Interviewer: The target is the tRNA threonylcarbamoyladenosine biosynthesis protein TsaE, from Actinomycetota.

Target sequence: MGPERASQPSARVETSGPRETEAHGAALAPTLALGSLVLVSGDLGTGKTTWVRGACRALGVSDLVRSPTFTIARRYSGSVAVAHLDLFRLDSLADEEPGLLEEYFDPAGVCFVEWPEHAGVDLALPVSAAVHISHRGGDRRLIVYGCPEAGWGHRTAGPEVPRR

Starting minibinder: QSSNIFLSLPNGNKLVLEAPAEGLKFDPSYVDKIKFENEPSEEEIKANIEFLEKRLKALEESPDKDDEFVKVAIAVIKVVLAKLKSELQ

Here is the predicted structure of the unmutated complex.
């Protein structure tokens, strides 16, 4: 193991139910700059879309936010433009829907990507935040910010991904 | 068994907030529980204040300002702004 550049563990928060998970999305969203790309990972049913919904609501999206699993991508209008992608059904975004992320990314808005490990190639867009959500029994969840501890990978090309 | 919330602001400030015991309820005294993880510069602080004030104004003037999650965002912005401003004095 090389030097631990992030020797301290990433920021972590436990939630006791979906409302609290949603509230944590809402707490992070106001700090996201325009042109932000937010990666949201975790196994099926951990609350990724719940977290994204809270973040979208905090950005002023009044529409019902649902997982775009089948449509892959959706746009919303809030205080800024918002895009929400879910790559669950893709083996590789780069191979199956080239250019889709670039089509939905708006430098004057915010973009959330669920299942980012299915991107297939390095993202050319700057990643502003990374979030991993896992089960902790019952309705409890563990949310980890800025750490690829769960084996998902990504690269950043702009402002540093929050590591803490 | 406290949890920490980490916020990376767009212009370089990294903050550690102790998560409130009762959900995300931030009262004004919470400013004392916010710490910088990295050394802030005056330039970074001023840029982040400008950013957050614009975001706060947009949310407070929004028809959604009474939404439960917009209220959480407003509360977070207010305590972070108070912390940033205290560093300029």

All structures and effects discussed here are computed predictions, not measurements, and real binding may differ.

How would you tag the binder's R55Q mutant: better, worse or tie?

Designer: Far worse, by prediction. R55, in the binder's first helix, hydrogen-bonds to the backbone of target A29, P30 and L32. With glutamine, the model cannot place the binder reliably. Arginine is long and offers several donors to backbone carbonyls, which glutamine probably cannot match.

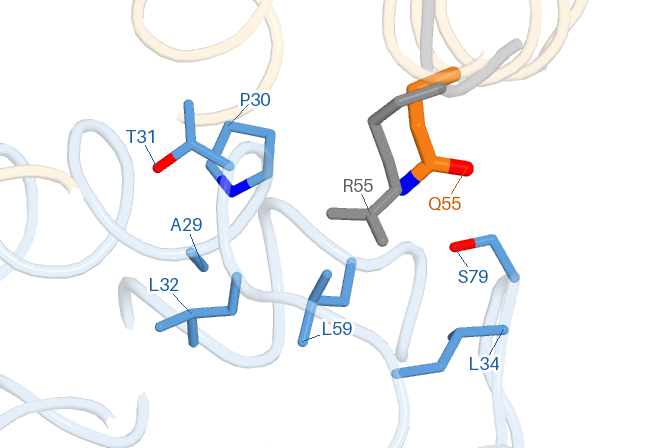
R55Q near target A29, P30 and L32, with the old side chain gray, the new one orange and target residues blue. Throughout, dashed lines are the polar contacts of just the one model drawn; the text follows the consensus of the predictions, so the two can differ.

Interviewer: Can L7S/E37W/L59F/E68D be regarded as beneficial?

Designer: No, it is predicted to be detrimental. Binder S7 replaces packing with a hydrogen bond to target T31, W37 rests against target Q8, and F59 meets target L59 and S79. But the shorter D68 loses the salt bridge to target R19, the pose shifts, and binder F6 and F51 leave target A11 and T31, respectively. The new contacts apparently don't cover the losses.

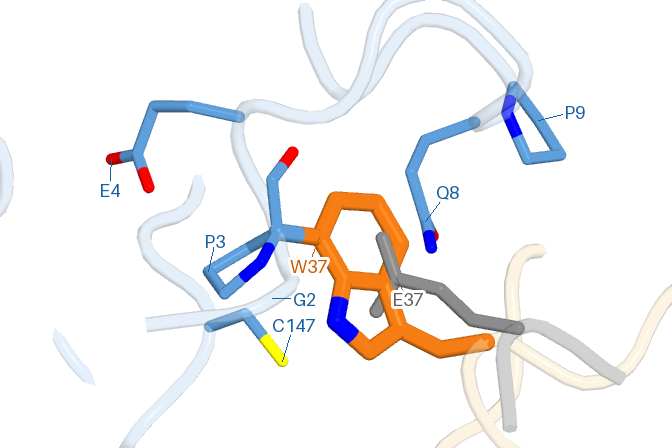
E37W near target Q8 and P9, with the old binder laid onto the new pose.

Interviewer: Does S8A/L59Y/E68Y/A73S help or hurt?

Designer: It hurts badly in the model, leaving no trustworthy complex. Binder S8 and L59 only graze the target beforehand. Tyrosine removes the charge that pairs with target R19, and serine puts a hydroxyl where A73 touches nonpolar target P30 and A58. Either could matter, but neither is tested alone here.

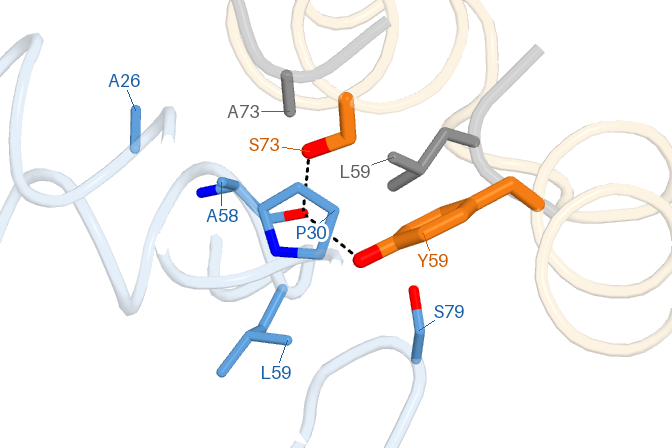
L59Y and A73S near target P30, A58 and L59.

Interviewer: Better, worse or tie for I77W?

Designer: Much worse, as computed. I77, in the binder's second helix, lies against target P30, and with tryptophan no dependable binding mode emerges. The indole is probably too bulky for that spot.

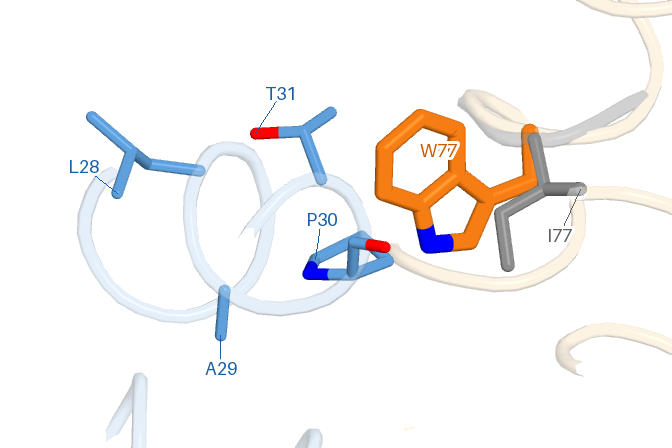
I77W near target P30, with the mutant laid onto the earlier pose.

Interviewer: Is N4M/F6L/S8K/F51L beneficial for engaging the target?

Designer: No, it is expected to be highly detrimental, and the binder's placement becomes uncertain. N4 and S8, on its first strand, start with only glancing contacts. F6 covers target A11, while F51 covers target T31, L32 and A33. Losing both rings may cost useful surface, though the methionine or lysine could also be responsible.

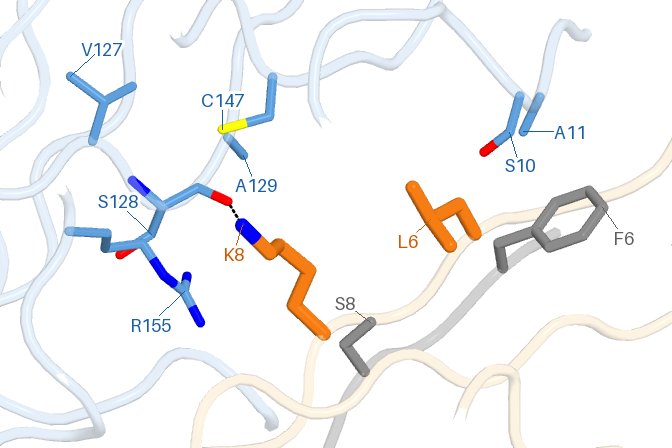
S8K and F6L near target A11, S128 and A129.

Interviewer: Does V72I hurt or help?

Designer: It helps, the model says, and becomes the running best. Valine in the second helix touches target A26 and A27, and isoleucine reaches A23 as well. Those small alanines seem to leave room for an extra methyl group. Binder F69 and V70 also gain target G54 and A58, respectively, although F51 loses A33.

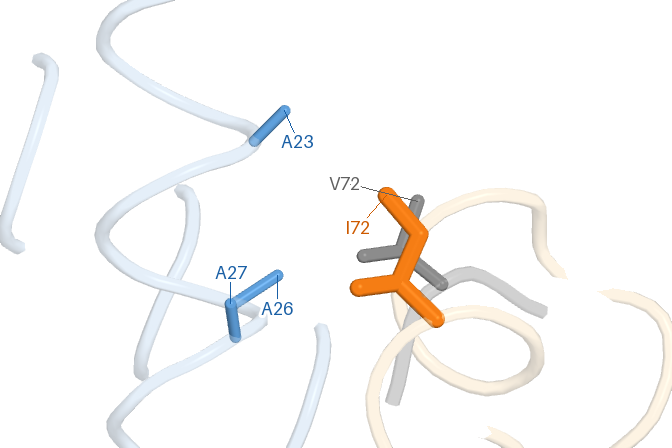
V72I beside target A23, A26 and A27.

Interviewer: Which tag does F69N get?

Designer: Better, by prediction, so it joins V72I in the running best. Asparagine gives up the ring's contacts with target A23 and G54, keeps E22, A26 and R57, and hydrogen-bonds to E22. Elsewhere, binder S8 forms hydrogen bonds with target T31 and S128, and L52 replaces L7 and F51 against T31. Binder E68 loses its salt bridge. The gain may owe as much to this rearrangement as to asparagine itself.

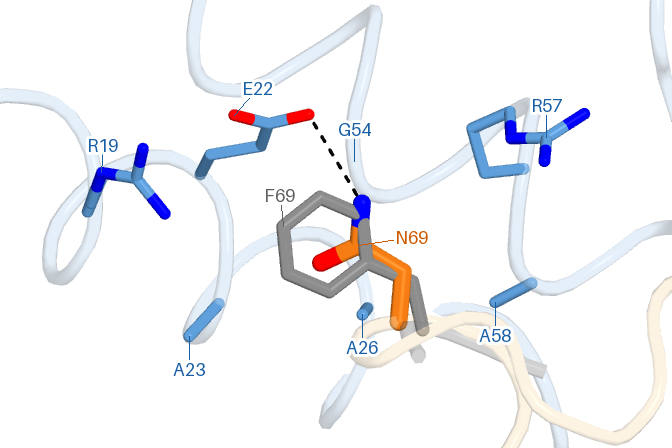
F69N among target E22, A26 and R57.

Interviewer: Would you regard L52F as beneficial?

Designer: No, the prediction is detrimental. Both side chains touch target T31 from the first helix, and binder L7 regains that residue. However, binder S3 leaves target V13, and the backbone hydrogen bonds from N4 to target R12 and from S8 to T31 disappear. The larger ring may nudge the first strand out of position.

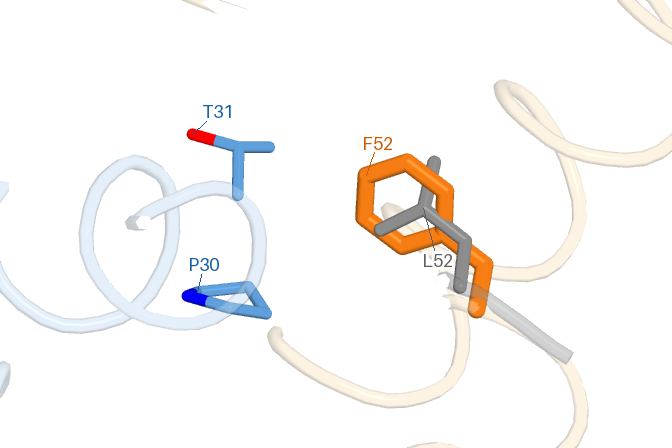
L52F beside target P30 and T31.

Interviewer: Say whether D27T hurts or helps.

Designer: It is predicted to hurt. Neither residue at this binder loop position keeps contact with the target, yet hydrogen bonds from binder N4 to target R12 and from S8 to target S128 are lost. Local contacts don't explain that.

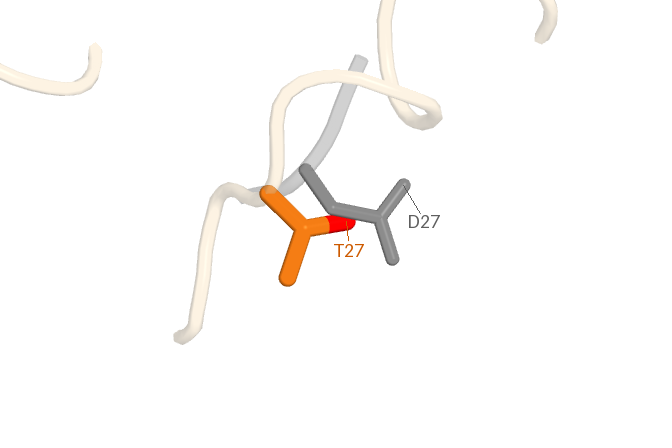
D27T, with no target residue close enough to be drawn.

Interviewer: How do you tag I77F?

Designer: Far worse in the computation. The isoleucine sits against target P30, and phenylalanine leaves the complex unresolved, as tryptophan does. Together they suggest that this site cannot accommodate an aromatic ring.

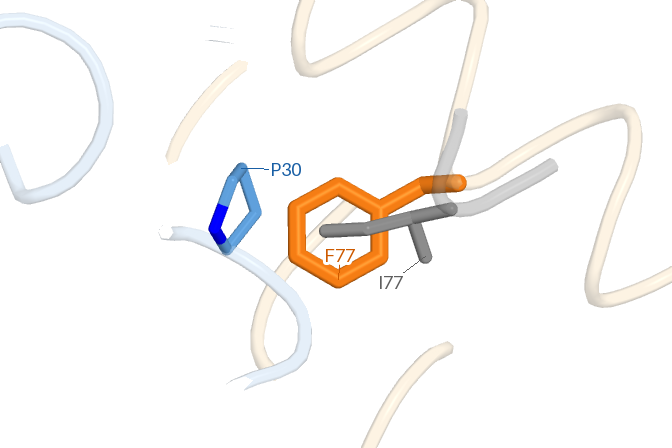
I77F beside target P30.

Interviewer: Can F6Y/P10D/E37R/A73V be called beneficial?

Designer: No, it is modelled as strongly detrimental, with no credible docking. In the running best, F6 touches target A11 and Y145, P10 touches target A33, and A73 fits against target P30 and A58. E37 has no lasting contact. A hydroxyl or charge on nonpolar surface might be costly, as might crowding by valine, but I can't separate them.

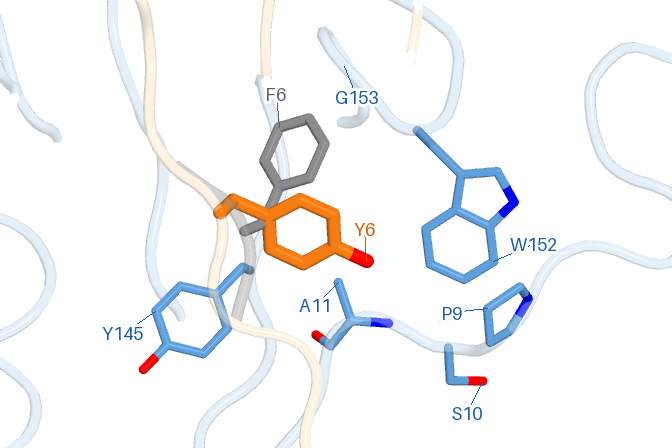
F6Y near target A11 and Y145, with the mutant laid onto the earlier pose.

Interviewer: Does R55L/D64E/I72G/I77L help or hurt?

Designer: It hurts severely, by prediction, and the model finds no convincing arrangement. Leucine cannot make R55's hydrogen bonds to the target backbone. Glycine removes I72's cover of the target alanines and tends to destabilize helices. The other changes alter D64, which binds target R57 and S62, and I77 beside target P30. Several supports are disturbed at once.

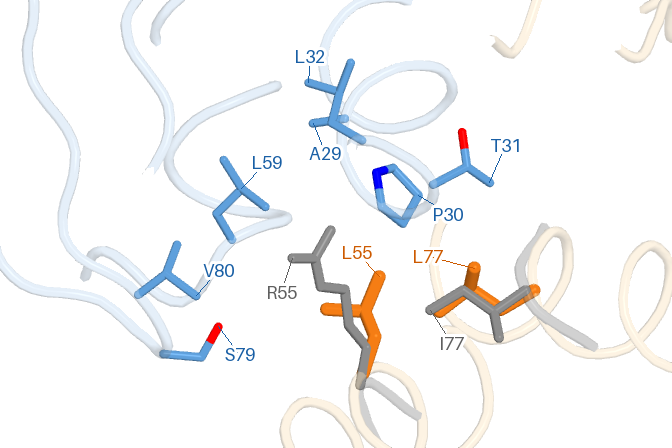
R55L and I77L near target P30 and L32, with the mutant laid onto the earlier pose.

Interviewer: Better, worse or tie for L24Q/L52M/L59I/D64E?

Designer: Worse, as modelled. Polar Q24 loses leucine's hold on target A23, H24 and A27. M52 only brushes target T31, and I59 remains peripheral. E64 touches target S62 but loses aspartate's hydrogen bond there and its salt bridge to target R57, so keeping the charge doesn't guarantee the interaction. The pose moves, and despite some regained contacts, binder N4 and S8 lose their hydrogen bonds.

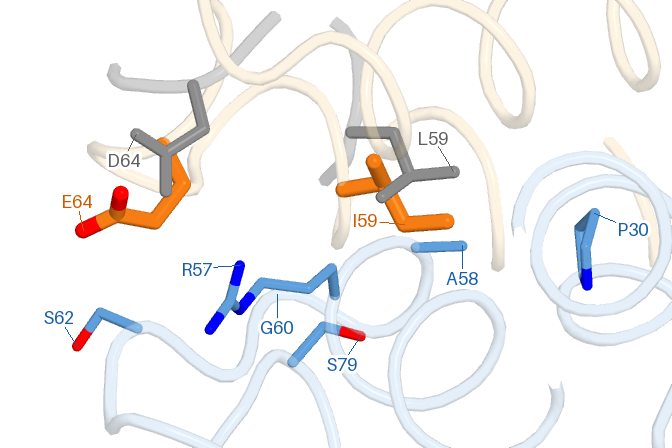
D64E and L59I near target R57, A58 and S62.

Interviewer: Is P10A/A19M/Y30D/N69F beneficial?

Designer: Yes, it is predicted to be, and it becomes the running best. Binder M19 reaches target H24 from a loop, A10 loosens the contact with target A33, and D30, like the tyrosine, makes no stable contact. Restored F69 trades the hydrogen bond to target E22 for renewed cover of A23 and G54. E68 pairs with target R19 again, while D64 loses target R57. Binder F6 moves from target A11 to A129, and S8 settles against target S128.

No single change earns the credit. Since position 69 changes in opposite directions in improved mutants, its preference may depend on the rest of the binder.

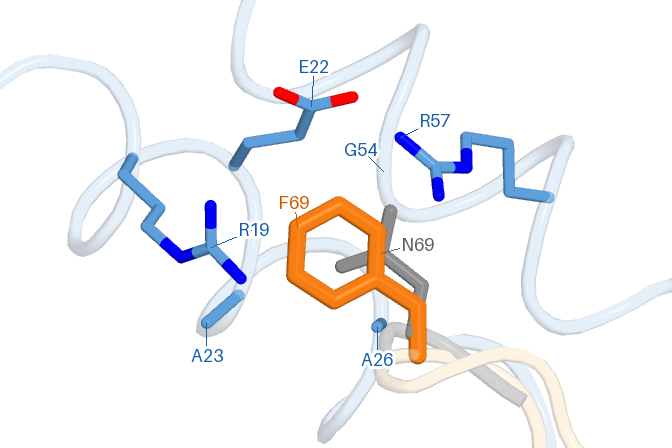
N69F among target E22, A23, A26, G54 and R57.

Interviewer: Does E68Q hurt or help?

Designer: It hurts a great deal in the prediction. Glutamine is about the same size but neutral, and the salt bridge from the second helix to target R19 vanishes. Binder F6 also loses target A129. Charge appears important in this design, although the F69N mutant improves without that bridge.

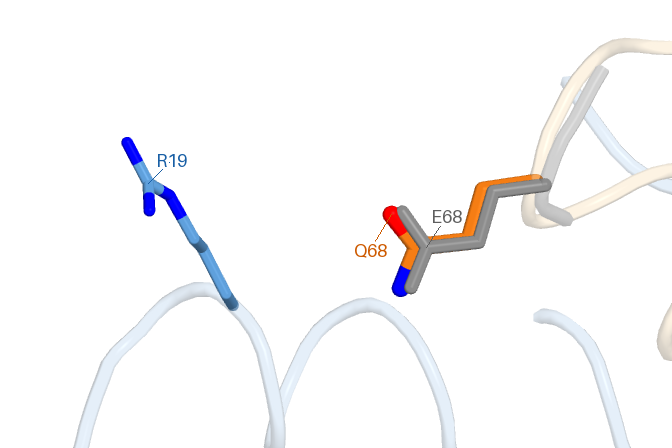
E68Q beside target R19.

Interviewer: What is the tag for L7F?

Designer: Worse, according to the model. Leucine lightly touches target A27, L28 and T31, and phenylalanine merely skims A27 and T31. Its neighbours F6 and S8 lose their packing against target A129 and S128, so the ring may unsettle the strand while adding nothing.

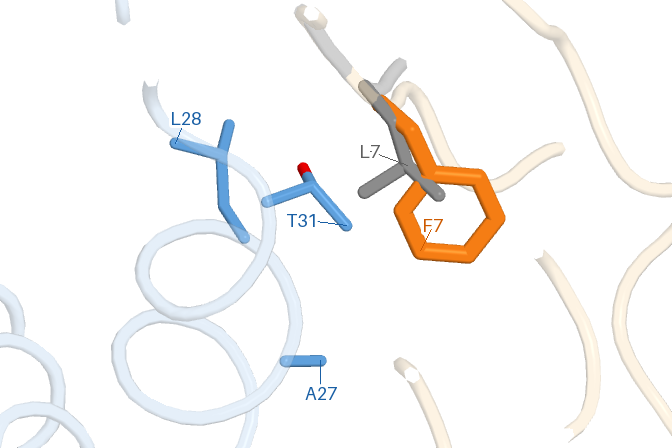
L7F near target A27, L28 and T31.

Interviewer: Can F6I/K14R/F51V/A73G be regarded as beneficial?

Designer: No, it is expected to be inconsequential, so the running best stays. Binder I6 keeps target Y145 and swaps A129 for A11, and R14, like the lysine, only grazes the target. V51 loses target L32 and A33, while G73 retains faint contact with target P30. New contacts from binder I5 to target V13, and between the two chains' L59 residues, may compensate. Neither aromatic ring seems indispensable in this combination.

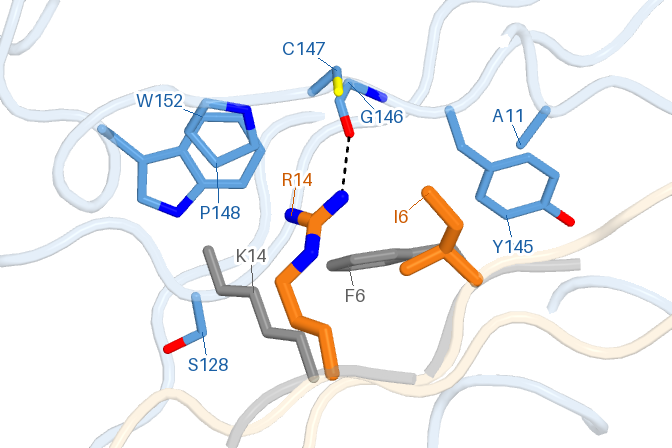
F6I and K14R near target A11, Y145 and W152.

Interviewer: Does R55F help or hurt?

Designer: It hurts greatly, as computed, and the binder has no well-defined position. A phenyl ring cannot donate arginine's hydrogen bonds to the backbone of target P30 and L32. Glutamine alone and leucine in combination fare similarly, which suggests that this site needs both reach and donors.

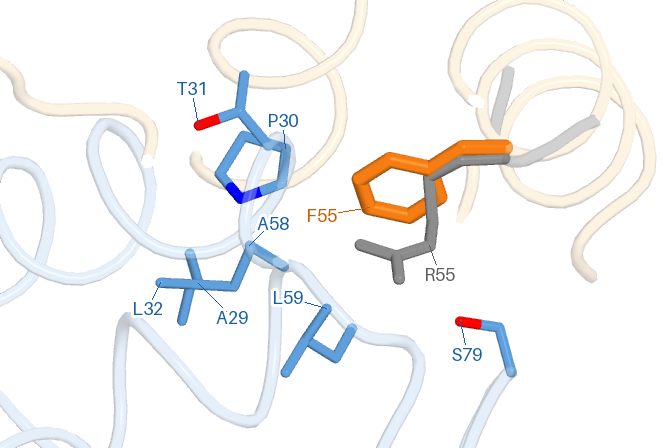
R55F near target P30 and L32, with the mutant laid onto the earlier pose.

Interviewer: Which design is best overall?

Designer: The one carrying P10A/A19M/Y30D/V72I, with position 69 back at phenylalanine. It is predicted to be far better than the start, with a confidently modelled interface.

Its sequence is: QSSNIFLSLANGNKLVLEMPAEGLKFDPSDVDKIKFENEPSEEEIKANIEFLEKRLKALEESPDKDDEFVKIAIAVIKVVLAKLKSELQ

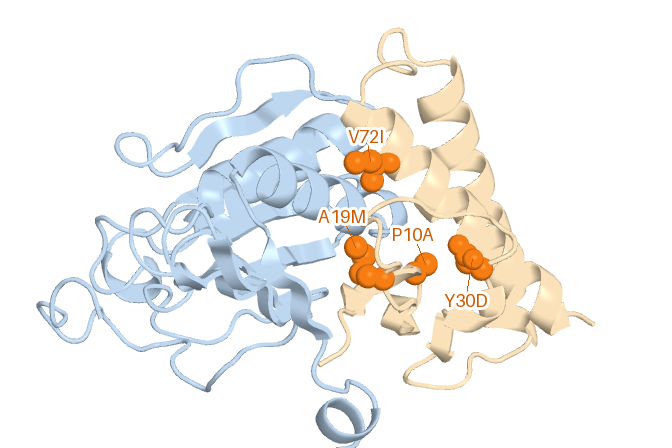
The final complex, with the target pale blue, the binder pale orange and side chains that differ from the start as orange spheres.

Interviewer: What does this target want from a binder?

Designer: The predictions favor arginine at binder position 55, bonding to the target backbone at P30 and L32, and glutamate at 68, facing target R19. Binder D67 adds a salt bridge to target R57.

They also favor closely fitted nonpolar side chains along the target's alanine-rich helix: I72 over A23, A26 and A27, with A73, V76 and I77 around P30. Binder L24 and M19 cover target H24, and L52 meets target T31. Position 69 can take phenylalanine or asparagine, depending on context, while 6 and 51 seem to have some latitude.

The binder's first strand contributes hydrogen bonds, from N4 to target R12 and from S8 to target T31 and S128, and several poorer mutants lose some of them. The predictions argue against replacing R55, neutralizing E68, changing D27 to threonine, or putting aromatic rings at 7, 52 and especially 77.